Editing an antibody against a Defluviimonas Hpt domain-containing protein

The target is an Hpt domain-containing protein from Defluviimonas: MSDERIDKSALKRLIAVIGGAFEDFEELRDDYVSGAPDLVEALRTSGAEADWSAMRIAAHTLKSNARDFGATRLAQLCERLEHQCRDGSVDAPQQKIDEIAAEERASREALISVSANDVTGD

The starting antibody Fv, with its heavy chain (HC) and light chain (LC) each numbered sequentially: VH: QVQLVESGPALVKPTQTLTLTCSFSGFPLDAPGRGVSWIRQPPGKALEWLALIDWKDDKSYSSSLKTRLTISKDTSKSQVVLTMTNMDPVDTATYYCARAFVRLFDPSFYLNLWGRGTLVTVSS VL: QPVLTQPPSASGTPGQRVTISCSGSSSNMDRYIISWYQQVPGTAPKLLIYGNNKRGSGVPDRFSGSKSATSASLAISGLQSEDEADYYCAATDTSLGLTLVFGGGTKLTVL

All structures and outcomes here come from computer prediction, and real binding may differ.

The first trial is HC P32S, and binding to the target probably deteriorates sharply. The proline only brushes target V17, I18 and L28, yet with serine the antibody has no reliable predicted placement. Such light contact hardly explains the loss, but proline also restrains the backbone and may hold CDR-H1 in shape. The starting sequence remains the working design.

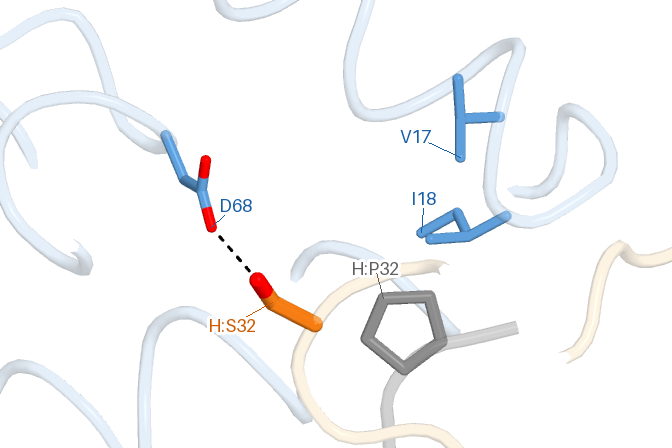
HC P32S near target V17, I18 and D68, with the old side chain in gray, the new one in orange and target residues in blue. Only one of the repeated predictions is pictured each time, with dashes for its possible hydrogen bonds; the text counts only contacts that most of the models share.

For the variant with HC L104H and F105I, we'd expect binding to be far weaker than the working design's. In CDR-H3, L104 rests against target L28 and hydrogen-bonds to D31 through its backbone, while F105 lies across target D31, Y32, G35, L39 and N65. After the edits, the complex is too uncertain to read. A polar histidine may suit this largely hydrophobic patch poorly, or isoleucine may cover too little of it. Neither edit is kept.

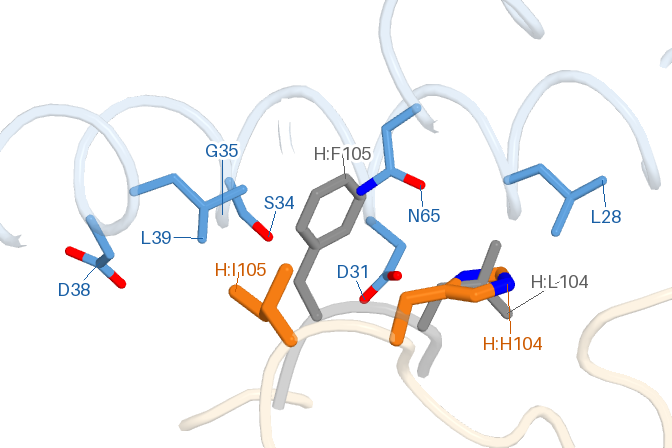
HC L104H and F105I with target L28, D31, S34, G35, D38, L39 and N65.

Grafting HC F101K and L104M onto the working design is predicted to loosen its grip greatly. F101 lies against target E27, L28 and D31, beside L104's contacts, and the variant finds no convincing arrangement on the target. Lysine might seem a good partner for those acids, but it gives up a broad, flat ring. The methionine could also be responsible, and both edits are dropped.

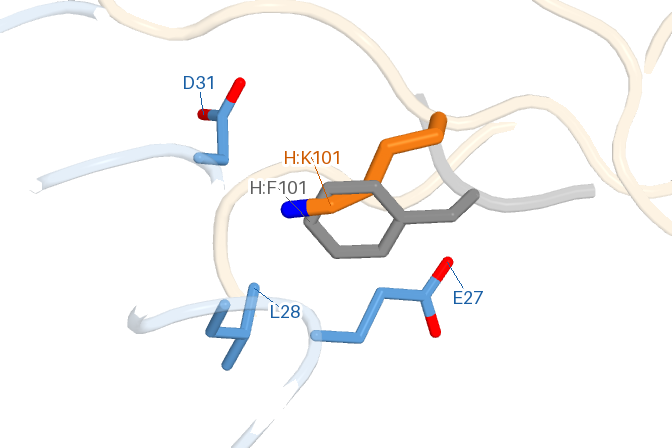
HC F101K beside target E27, L28 and D31.

With HC R99K and F101Y, binding probably deteriorates. R99 forms a salt bridge with target D24, and once it and F101 change, the placement becomes doubtful. Both edits are conservative, but lysine has less reach and fewer hydrogen-bond donors than arginine, and tyrosine adds a hydroxyl that needs room and a partner. Either could matter, and neither goes forward.

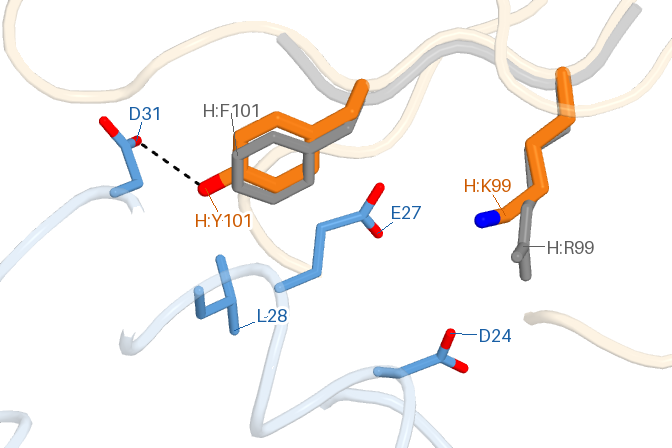
HC R99K and F101Y with target D24, E27, L28 and D31.

For HC P107N together with LC K54R, we'd expect stronger binding. HC position 107 has no lasting contact with either side chain. In CDR-L2, the lysine only grazes target D30 and S34, whereas arginine lies against D30 and forms a salt bridge with it. HC R103 also gains a hydrogen bond to target S34, and HC Y110 settles against target E27. Arginine's reach toward an acid is a plausible cause, though removing the proline could also let CDR-H3 adjust. Both edits enter the working design.

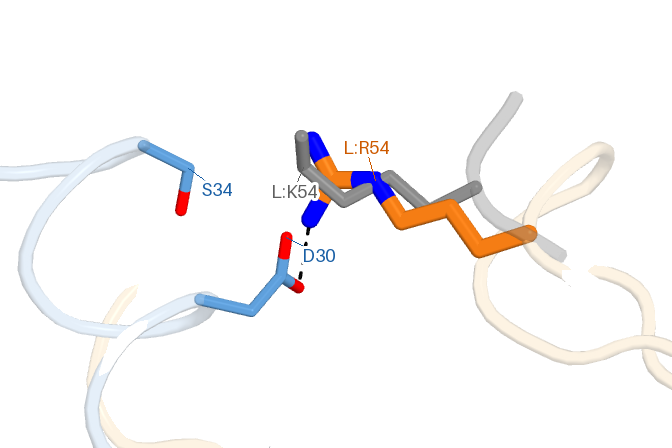
LC K54R beside target D30 and S34.

Grafting HC L104F onto the working design is expected to improve its grip. The backbone hydrogen bond to target D31 survives, and the phenylalanine adds contact with target T61. This edit comes alone, so the gain is its own, probably because the larger ring reaches surface that leucine leaves uncovered. F104 is carried forward.

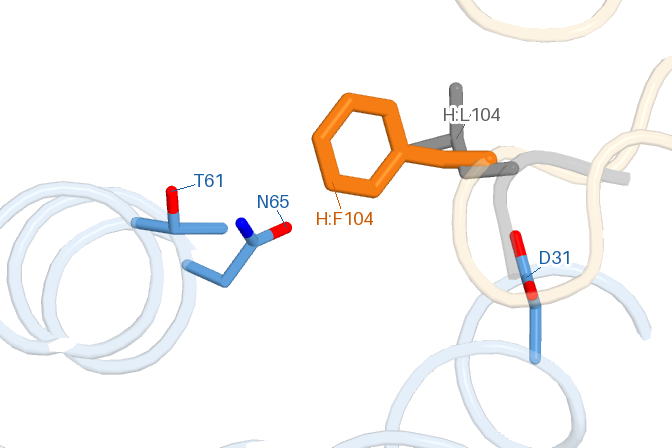
HC L104F with target D31, T61 and N65.

With HC R34Y and Y110N, binding probably falls off steeply. In the working design, R34 leans on target D24 and forms a salt bridge with it, while Y110 both touches and hydrogen-bonds to target E27. The variant cannot be placed with any certainty. Losing a positive charge and shortening a hydrogen-bond donor could each hurt on this acidic stretch, and both edits are discarded.

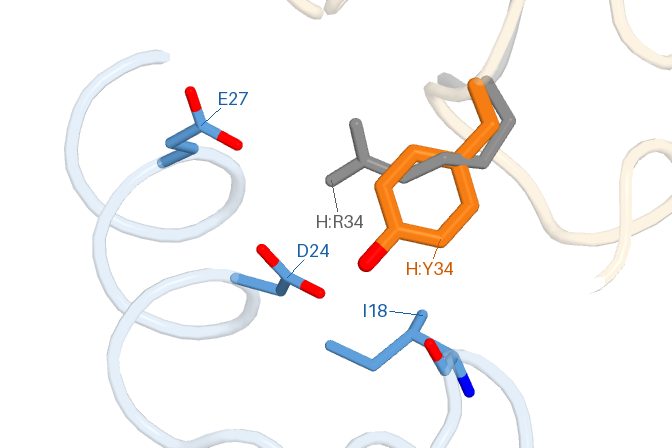
HC R34Y near target I18, D24 and E27, with the variant laid onto the earlier design's pose.

For HC D106S, we'd expect much weaker binding than the working design's. The aspartate sits close to target D31, a like charge, so removing it looks helpful on paper. Yet the serine variant has no dependable binding position, which the contacts don't explain. The aspartate may support the shape of CDR-H3, and it stays.

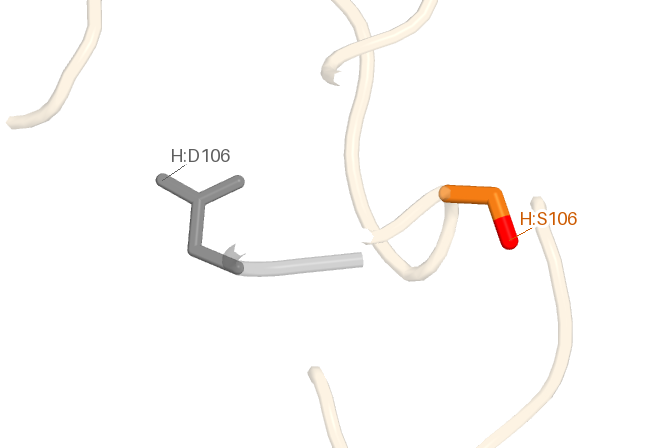
HC D106S, with the variant laid onto the earlier design's pose and no target residue near enough to draw.

Adding HC G33R and LC T94S is predicted to tighten the working design's grip. The glycine makes no steady contact, while arginine lies against target L28, presumably using the hydrocarbon part of its side chain. LC position 94 stays out of contact. CDR-H3 shifts too: R103 gains a salt bridge with target D31, F104 trades target T61 for L28 and D31, and F105 loses its packing and backbone hydrogen bond to D31. The arginine is the likelier cause, although it is never tested alone. Both edits are kept.

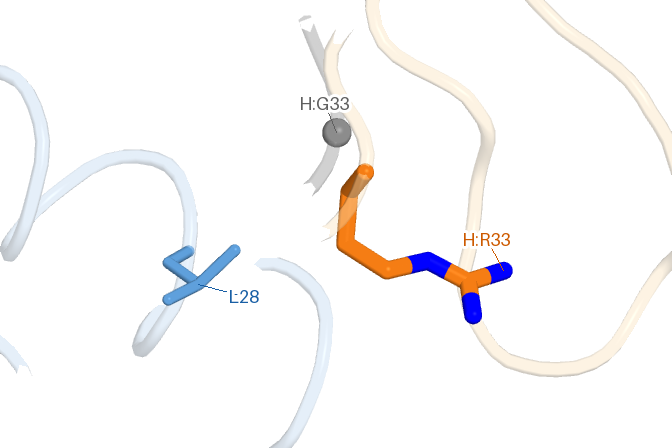
HC G33R beside target L28.

For HC V102I, binding probably persists unchanged. Although this position lies between the contact residues F101 and R103, neither valine nor isoleucine steadily touches the target, so the extra carbon seems to have nothing to cover. The working design keeps valine.

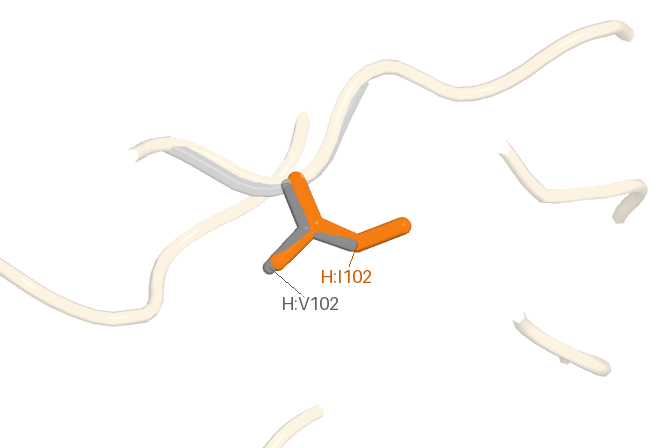
HC V102I, with no target residue close enough to show.

With LC R31L and N52D, we'd expect binding on par with the working design's. These CDR-L1 and CDR-L2 positions have no regular contact before or after, which may be why a more negative light chain is tolerated. HC F105 picks up target A36 without an evident benefit, and the edits are set aside.

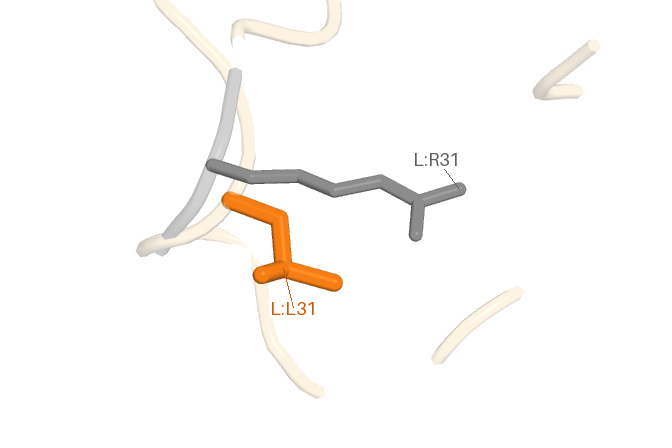
LC R31L, with no target residue in drawing range.

Grafting LC R31L and I34D onto the working design is predicted to leave its grip about the same. Old and new side chains alike stay clear of the target. Even swapping a hydrophobic residue for an acid seems to matter little here, and neither edit is adopted.

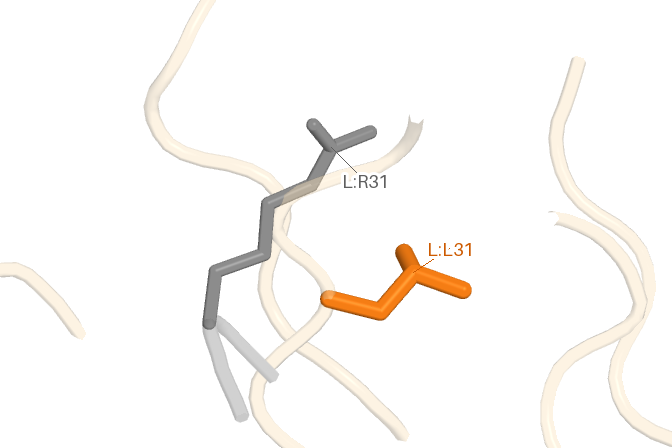
LC R31L, with the old binder laid onto the new pose and no target residue near enough to draw.

For HC L111F with LC M29I, binding probably holds steady. Neither position engages the target in either form. Elsewhere, HC R34 loses its salt bridge with target E27 and gains a hydrogen bond to the backbone of target I18, while LC S57 gains one to target E23. These exchanges may roughly cancel, and the working design is unchanged.

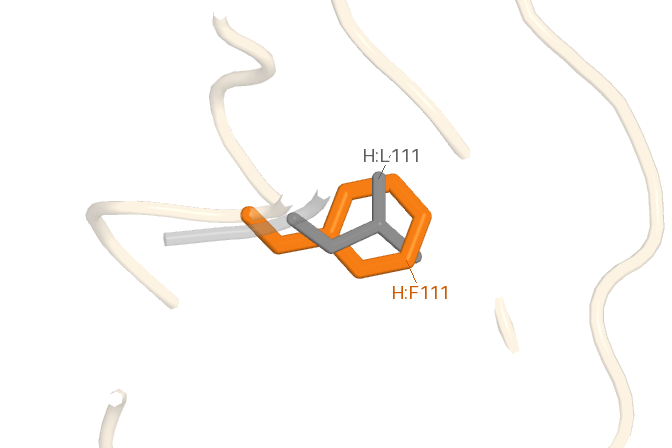
HC L111F, with no target residue close enough to show.

With HC F101V and F104T, we'd expect far weaker binding. F101 covers target E27, L28 and D31, and F104 now spreads over target L28, D31, Y32, N65 and F69 while keeping its backbone hydrogen bond to D31. The variant has no trustworthy modelled fit. Short, branched side chains probably cannot fill the space these rings occupy, though we can't say which loss matters more. Both phenylalanines stay.

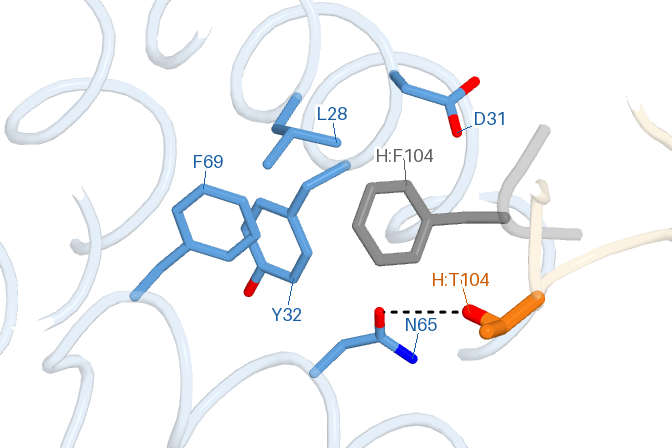
HC F104T with target L28, D31, Y32, N65 and F69.

Introducing LC D30G is expected to leave the working design's grip much as it is. Neither residue holds a contact with the target. The same exchanges at HC R34 and LC S57 appear again, and LC R54 regains its salt bridge with the target's own D30, which had lapsed in the working design. These extra polar contacts bring no clear predicted gain, so the edit is left out.

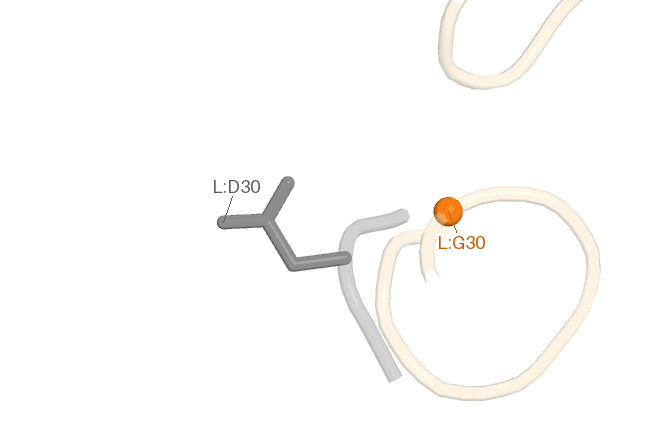
LC D30G, with no target residue in drawing range.

For LC T92S, binding probably stays the same. This CDR-L3 position makes no sustained contact as threonine or serine, so the lost methyl group appears to cost nothing. Threonine is retained.

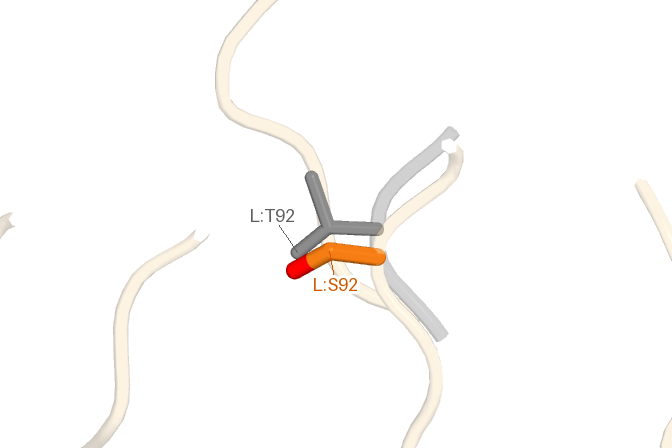
LC T92S, with no target residue near enough to draw.

The best design overall carries HC G33R, L104F and P107N with LC K54R and T94S. It is predicted to bind far better than the start, with moderate confidence in the modelled interface.

Its sequence is: VH: QVQLVESGPALVKPTQTLTLTCSFSGFPLDAPRRGVSWIRQPPGKALEWLALIDWKDDKSYSSSLKTRLTISKDTSKSQVVLTMTNMDPVDTATYYCARAFVRFFDNSFYLNLWGRGTLVTVSS VL: QPVLTQPPSASGTPGQRVTISCSGSSSNMDRYIISWYQQVPGTAPKLLIYGNNRRGSGVPDRFSGSKSATSASLAISGLQSEDEADYYCAATDSSLGLTLVFGGGTKLTVL

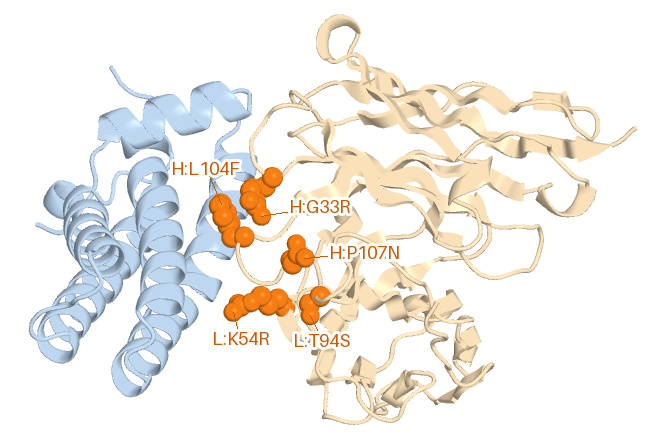
The whole final complex, with the target in pale blue, the binder in pale orange and side chains that differ from the start as orange spheres.

The predictions favor a binder that lays aromatic rings on this target's helices and meets its acids with arginines. HC F101, F104 and F105 form the center, together covering a patch that includes target L28, D31, Y32, L39, N65 and F69. The clearest single lesson is that phenylalanine is preferred over leucine at HC 104. Around the rings, HC R34 pairs with target D24 and E27, R99 with D24, and R103 with D31, while HC Y110 and N112 hydrogen-bond to E27. In CDR-H1, P28, A31 and P32 supply compact nonpolar contact along target V17 to G19, and R33 reaches target L28. LC R54 ends up against target S34, and its salt bridge to target D30 comes and goes.

The predictions argue against shrinking the central rings or making them more polar, and against replacing HC R34 or R99, although that evidence comes from paired edits. They also favor keeping HC P32 and D106, where serine alone is very costly for reasons the contacts don't reveal. Edits confined to positions with no target contact, mostly in the light chain, offer little predicted gain.